# Side-chain edits in a minibinder against an anti-sigma-factor antagonist

The target is an anti-sigma-factor antagonist from Gammaproteobacteria.

Target sequence: MANIFYISLPERFDFYHHKKFTNDYQKAFLEEDIKHLVLDFSRVLYIDSSALGMMVLLHRKALERQISTAIRGLHGQAEEIINIANMGRLYLVERDV

Starting binder sequence: HIKEALEAILEFHEAKDRALDEVEGSILSEANAQILRDLLEILMAIVELALDHVEEVSPREVRFLARDGANVLEDAIRRVMEDEARE

This is the structural model for those sequences.
């Protein structure tokens, strides 16, 4: 637990969440012992291409800091979009079960 | 698949250029200009990822990126222009 940082995403994860999203992962990067960053999609009902771009940018910054990235709680339309965009190339997609 | 991917990426760039032309004749606040700059960087990250994997990118993935990306950009420009009109 000390080495994992969780970011809980809102029902609508789009461009207008980008300031909050950026603030959240910048806080994660201030943790000296962070090794894993997990995006929690359990509340997410809607995602667009800007959210995917924010995730790509986050992954790049995490990679520079040797922090792994993962997704949990995918469901519904967000899961379809994550799969279409093949985000598994960058994020470990964790299963609930 | 490469030809279809390149055509869709060009379609996104054309939509991006058309949307930016709507803004070019306008004076934007620093806050609103930064909003559009941030969005452009975000959308370009997806395009760059697709180009890095062009041989693996599916037509479905490319069509989504091009169409949805253009819509997101157009919506953001509309909101910025509405915000400028209130000032």
């Amino acid at each position: 637990m000390a080495n994992i940082f969780y970011i809980s995403l809102p029902e609508r994860f789009d461009f207008y969440h980008h300031k909050k999203f950026t603030n959240d992962y910048q806080k994660a990067f201030l943790e000296e012992d962070i090794k894993h960053l997990v995006l929690d999609f359990s509340r997410v009902l809607y995602i667009d291409s800007s959210a995917l771009g924010m995730m790509v940018l986050l992954h790049r910054k995490a990679l520079e800091r040797q922090i792994s990235t993962a997704i949990r709680g995918l469901h519904g339309q967000a899961e379809e979009i994550i799969n279409i965009a093949n985000m598994g190339r960058l994020y470990l997609v964790e299963r609930d079960v | 698949h490469i030809k279809e991917a390149l055509e869709a990426i060009l379609e996104f760039h054309e939509a991006k250029d058309r949307a930016l032309d709507e803004v070019e004749g306008s004076i934007l606040s620093e806050a609103n200009a930064q909003i559009l700059r941030d969005l452009l960087e975000i959308l370009m990250a997806i395009v760059e990822l697709a180009l890095d994997h062009v041989e693996e990118v599916s037509p479905r993935e490319v069509r989504f990126l091009a169409r949805d990306g253009a819509n997101v950009l157009e919506d953001a420009i509309r909101r910025v222009m509405e915000d400028e009109a209130r000032e």

All structures and effects on binding described here are computed predictions, not laboratory measurements.

## Around target S49

The first variant makes the edit D68->L in helix 3 of the binder, and predicted affinity falls far below that of the starting design. Binder D68 lies against target D48 and S49 and hydrogen-bonds to both the side chain and the backbone of S49. With leucine there, the binder can no longer be placed reliably on the target.

Neighboring aspartates repel each other, so removing one can look attractive. Leucine's side chain cannot hydrogen-bond, however, and the bonds to S49 appear to be worth more than the repulsion costs.

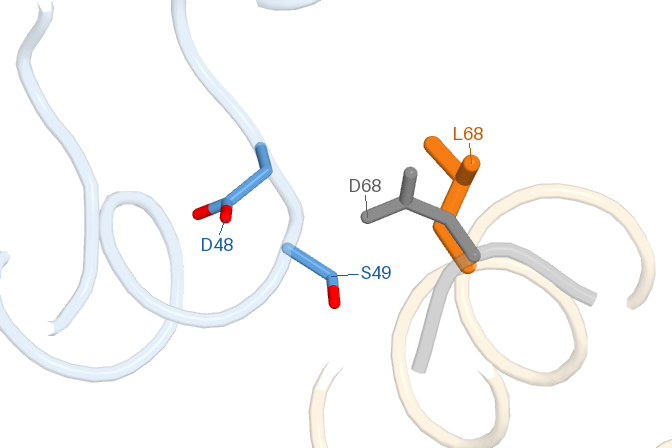
The binder edit D68->L is laid onto the earlier design's pose beside target D48 and S49, with the old side chain gray, the new one orange and the target residues blue. Dashes in these pictures mark polar contacts in a single prediction; the description keeps to bonds found in a majority of the models.

One position along, G69->Y is computed to be strongly unfavorable. Binder G69 hydrogen-bonds to target S49 through its backbone, whereas the tyrosine variant has no dependable bound arrangement. Glycine lets a helix approach its partner very closely, and a large ring probably prevents that approach.

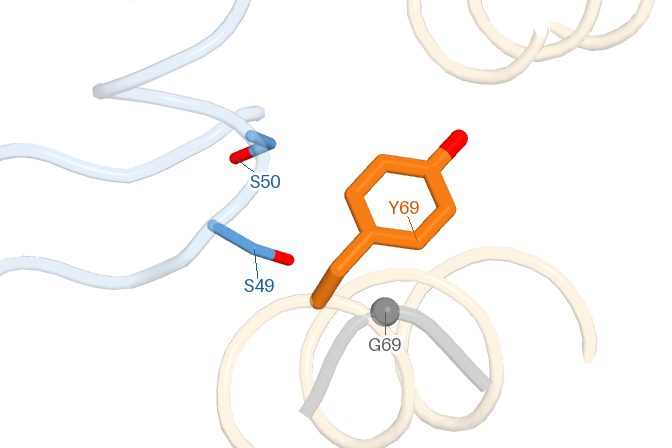
G69->Y is laid onto the earlier design's pose, with target S49 and S50.

In helix 2 of the binder, L43->S lowers predicted affinity. The leucine rests against target S49 and S50, while the serine keeps no consistent contact. Nearby packing shifts too: binder I46 trades target L52 for S49, binder A45 picks up target G53, binder L49 meets target M87, and binder R60 leaves target I84. Serine is probably too short to reach across the gap. The starting sequence remains the best design so far.

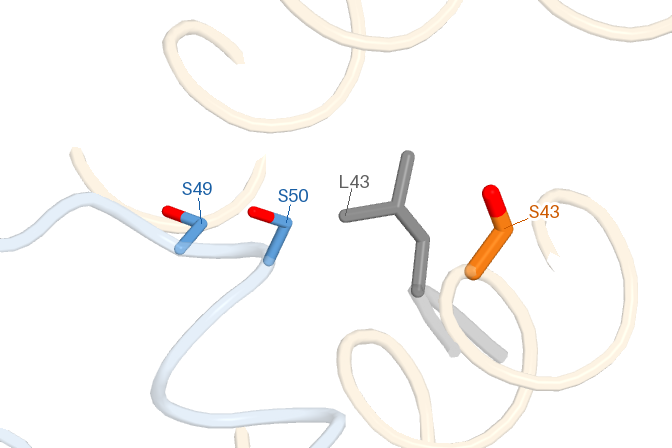
Binder L43->S is shown opposite target S49 and S50.

## Near target L52, F15 and I81

With I46->M, predicted affinity is essentially unchanged. Binder I46, in helix 2, contacts target L52 and G53. Methionine keeps L52 and touches target S49 in place of G53, while binder R60 loses its contact with target I84. One sizable hydrophobic side chain seems able to stand in for another here, but the edit brings no advantage and is not carried forward.

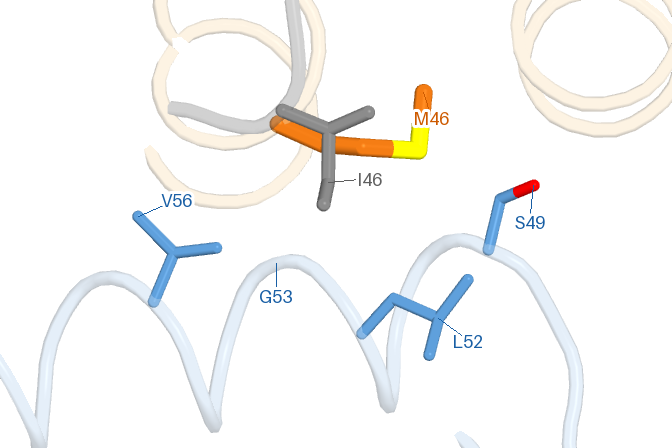
Binder I46->M appears among target S49, L52, G53 and V56.

The D38->R variant scores below the best design so far. Binder D38, earlier in helix 2, only grazes target F15 and H18. The longer arginine settles against both, and binder A45 gains a contact with target G53. These added contacts do not explain the decline. Reversing the charge or confining a flexible side chain may carry a cost, and more contact need not mean higher predicted affinity.

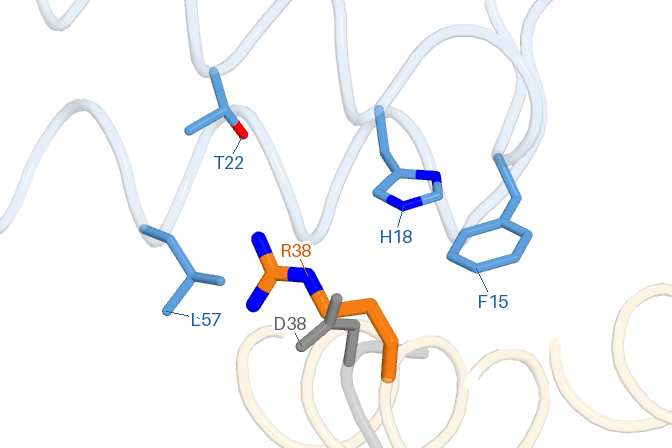
Binder D38->R is drawn with target F15, H18, T22 and L57.

Predicted affinity falls sharply with F64->A. In helix 3, binder F64 lays its ring against target I81, and trimming it to a methyl group leaves the binder's position uncertain. The ring likely fills a hydrophobic space between the proteins that alanine leaves empty.

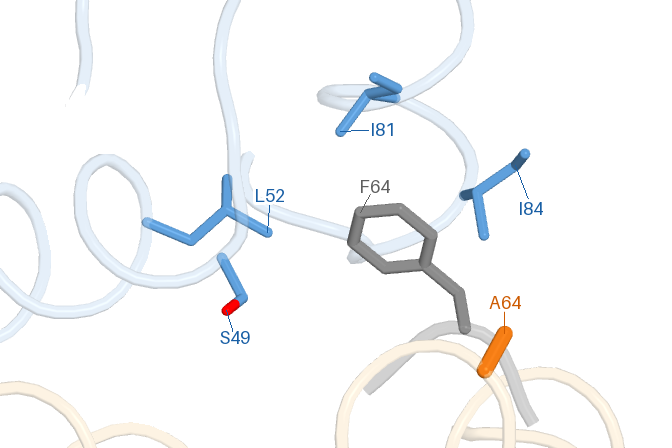
Binder F64->A is shown with target S49, L52, I81 and I84.

## Helix 3 opposite target D48 and Y16

Back at binder position 68, D68->S is computed to be unfavorable. Serine still touches target S49, but it loses the aspartate's hydrogen bonds to that residue and its contact with target D48. The penalty is milder than for leucine, perhaps because a small polar group is easier to accommodate at a polar site. Both replacements remove the like-charge pairing and both score below aspartate, which points to the hydrogen bonds as the feature that matters.

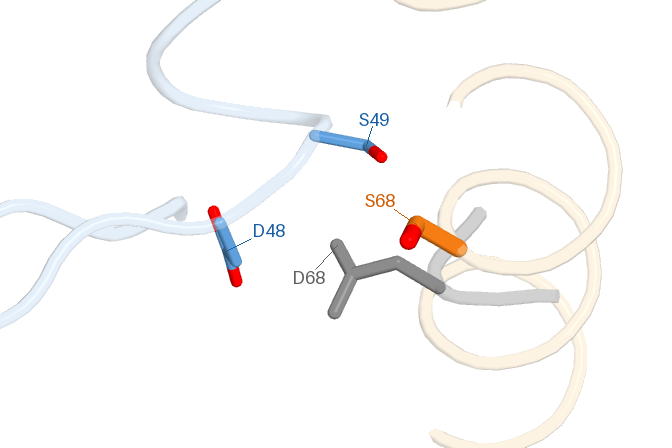
Binder D68->S sits beside target D48 and S49.

Farther along helix 3, R79->K gives lower predicted affinity. Arginine and lysine both carry a positive charge, and both lie against target Y16. The visible losses are elsewhere: binder L43 parts from target S49, and binder R60 from target I84. Arginine's flat guanidinium group may suit an aromatic ring better than lysine's amine does, although the local contacts do not settle this. The starting sequence is still the best design so far.

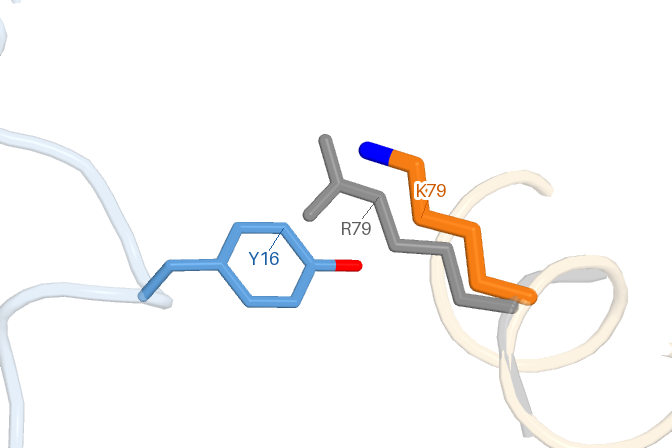
Binder R79->K is shown next to target Y16.

## Packing along helices 2 and 3

The A45->R variant scores far below the best design so far. Binder A45 tucks its methyl group against target V56 and L57, and with arginine no convincing complex emerges. A long, charged side chain is probably too large for this spot and poorly matched to its hydrophobic neighbors. An alanine at an interface does not always mark spare room.

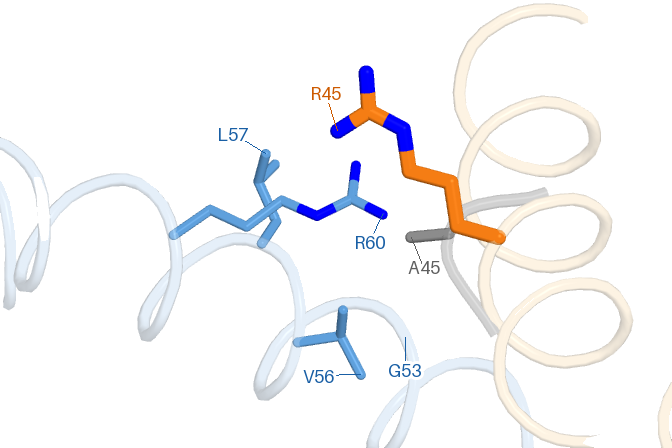
Binder A45->R is drawn with target G53, V56, L57 and R60.

With F64->L, predicted affinity is much lower. The binder ring that met target I81 is gone, and as with alanine, the binding geometry becomes unreliable. Leucine is itself fairly large and hydrophobic, so nonpolar character alone seems insufficient. Together, the variants at this position suggest a need for phenylalanine's reach or its flat aromatic shape.

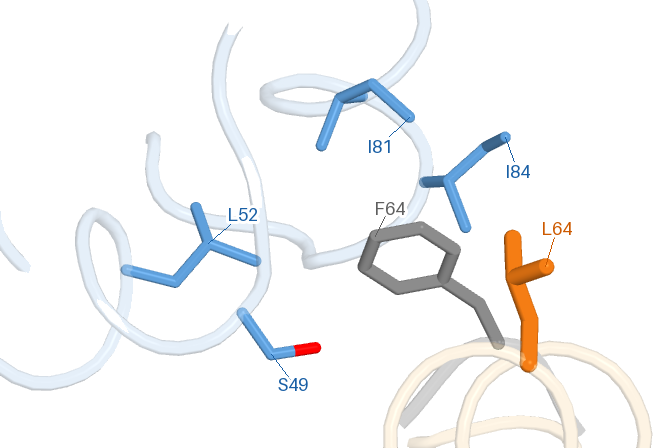
Binder F64->L appears with target S49, L52, I81 and I84.

Toward the start of helix 2, I35->R makes predicted affinity fall steeply. Binder I35 presses against target F15, as do binder L39 and I42 on the following helical turns. The arginine variant has no trustworthy placement from which to read new contacts. A plausible reason is that a charged group disrupts the hydrophobic stripe covering the target's ring.

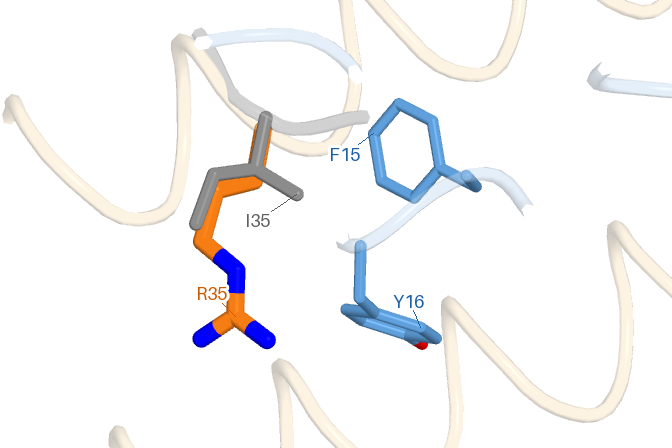
Binder I35->R is laid onto the earlier design's pose, with target F15 and Y16.

The helix 3 edit V72->Y is computed to be highly unfavorable. Binder V72 sits against target D48, about a turn from binder D68 and G69, and the tyrosine variant finds no well-defined position on the target. As at position 69, the added bulk may hold helix 3 too far away to bond with target S49. None of these edits is kept.

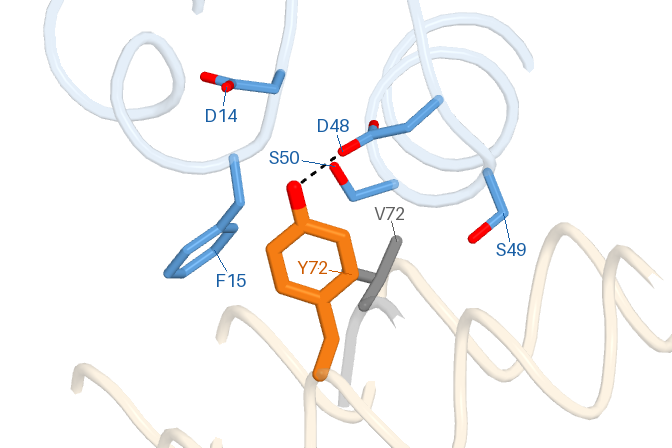
Binder V72->Y is shown with target D14, F15, D48, S49 and S50.

## The middle of helix 2 and the Y16 edge

With L43->Q, predicted affinity rises far above that of the starting design. Where binder L43 simply rests on target S49 and S50, glutamine forms a hydrogen bond to S49. Helix 3 gains contacts as well: binder R60 forms a salt bridge with target E80, binder F64 reaches target D48, and binder D75 hydrogen-bonds to target Y16.

Serine at this position is also polar, yet it lowers predicted affinity. The likely difference is length, since glutamine can span the gap and present an amide to the target's hydroxyl groups. The more distant contacts may contribute to the gain too. This variant becomes the best design so far.

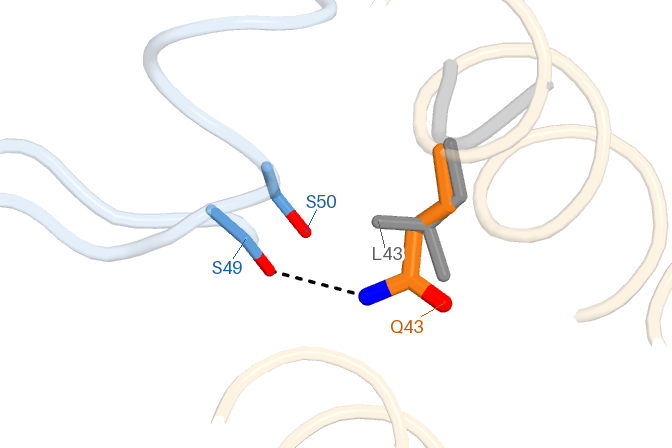
Binder L43->Q is shown opposite target S49 and S50.

Added to that design, I42->T is computed to be favorable. Binder I42 contacts target F15, H18, S50, G53 and M54. Threonine gives up F15 and H18, keeps the others and adds a hydrogen bond to S50. Around it, binder D38 settles onto target F15 and binder E41 onto target L57. Meanwhile, binder H53 loses a hydrogen bond to target R89, and binder F64 loses contact with target D48 and L52.

Threonine is branched like isoleucine, but it is smaller and carries a hydroxyl. It plausibly preserves enough packing while giving the target serine a polar partner. The best design so far now carries I42->T/L43->Q.

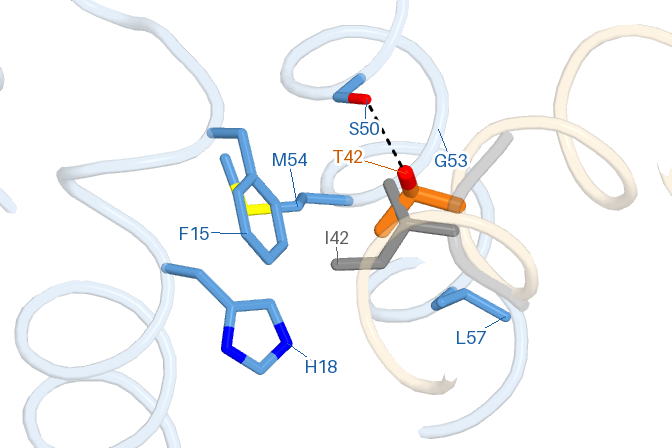
Binder I42->T is drawn with target F15, H18, S50, G53, M54 and L57.

On this background, I46->S scores below the best design so far. Serine keeps the isoleucine's contact with target L52 but loses target G53, while binder F64 regains target D48 and L52. Because methionine is tolerated here in the starting design, the position appears to need hydrophobic bulk more than one exact shape. The benefit of polar groups at binder positions 42 and 43 does not extend to this serine a turn away, and I46 stays.

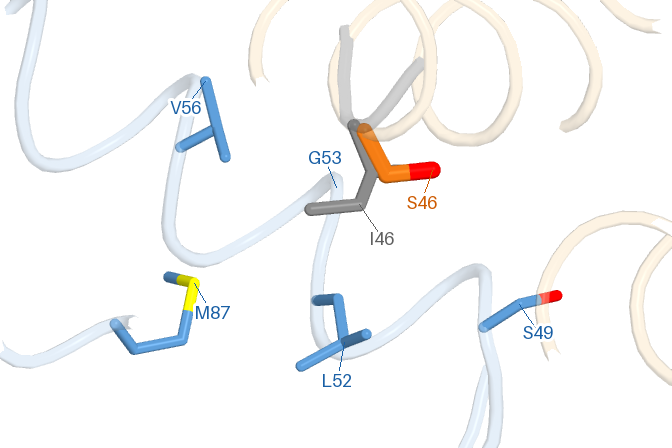
Binder I46->S appears among target S49, L52, G53, V56 and M87.

Predicted affinity is far lower with D75->E than in the best design so far. Binder D75, in helix 3, hydrogen-bonds to target Y16, whereas glutamate makes no lasting contact with the target. Helix 2 is affected as well. Binder T42 and Q43 lose their hydrogen bonds to target S50, and T42 stops touching that serine while gaining target L57.

Glutamate has the same charge and is only one methylene longer. That extra length may spoil the geometry at Y16 and shift how the whole binder sits, so a chemically conservative edit can have a large predicted effect. The aspartate is retained.

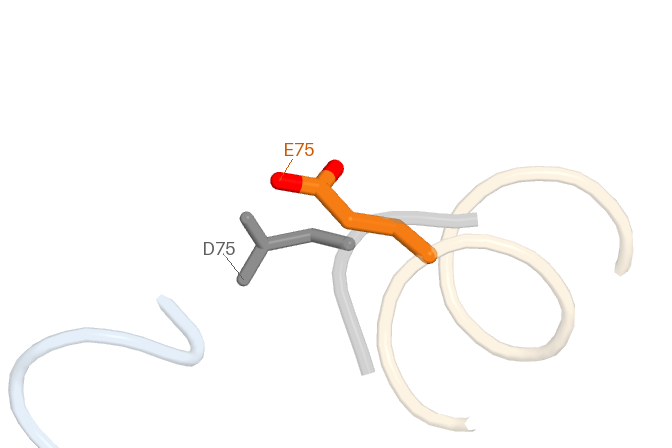
Binder D75->E is shown with the old binder laid onto the new pose, and no target residue is close enough to be drawn.

## The whole interface

The best design overall carries I42->T/L43->Q. Its predicted affinity is far higher than that of the starting design, and its interface is modelled with confidence.

Final binder sequence: HIKEALEAILEFHEAKDRALDEVEGSILSEANAQILRDLLETQMAIVELALDHVEEVSPREVRFLARDGANVLEDAIRRVMEDEARE

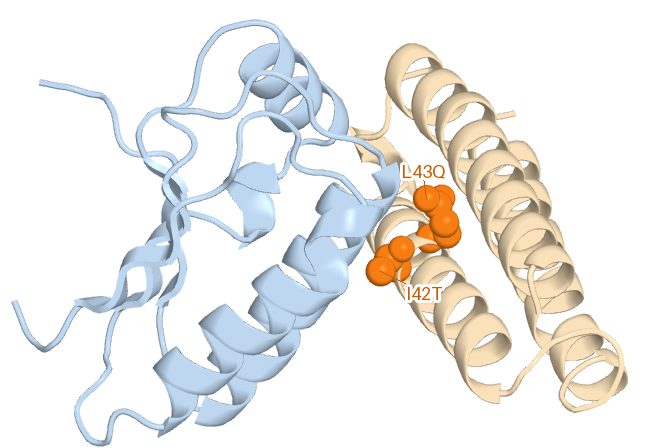
The final complex shows the target in pale blue and the binder in pale orange, with the side chains from I42->T/L43->Q as orange spheres.

The predictions favor a binder that gives target S49 and S50 well-placed hydrogen-bond partners. From helix 2, these are a compact threonine at position 42 and a longer glutamine at 43. From helix 3, they are the backbone of G69 and an aspartate at 68, which is preferred even beside target D48.

Around this polar center, the favored side chains are hydrophobic and matched in size to their sites. Binder I35 and L39 cover target F15, the small A45 fits against target V56 and L57, and isoleucine or methionine at 46 meets target L52. On helix 3, the aromatic F64 lies on target I81 and the compact V72 on target D48. At the edge, target Y16 is best served by binder D75 and R79. The modelled salt bridges from binder E48, E56 and R60 to target R60, R89 and E80, respectively, complete the rim, although no variant tests them directly.

The predictions disfavor bulky rings at binder positions 69 and 72, arginine at 35, 38 or 45, smaller side chains at 64, serine at 43 or 46, and loss of the aspartate at 68. Even the charge-preserving edits at 75 and 79 lower predicted affinity, so this target appears to reward the length and shape of a side chain as well as its chemical class.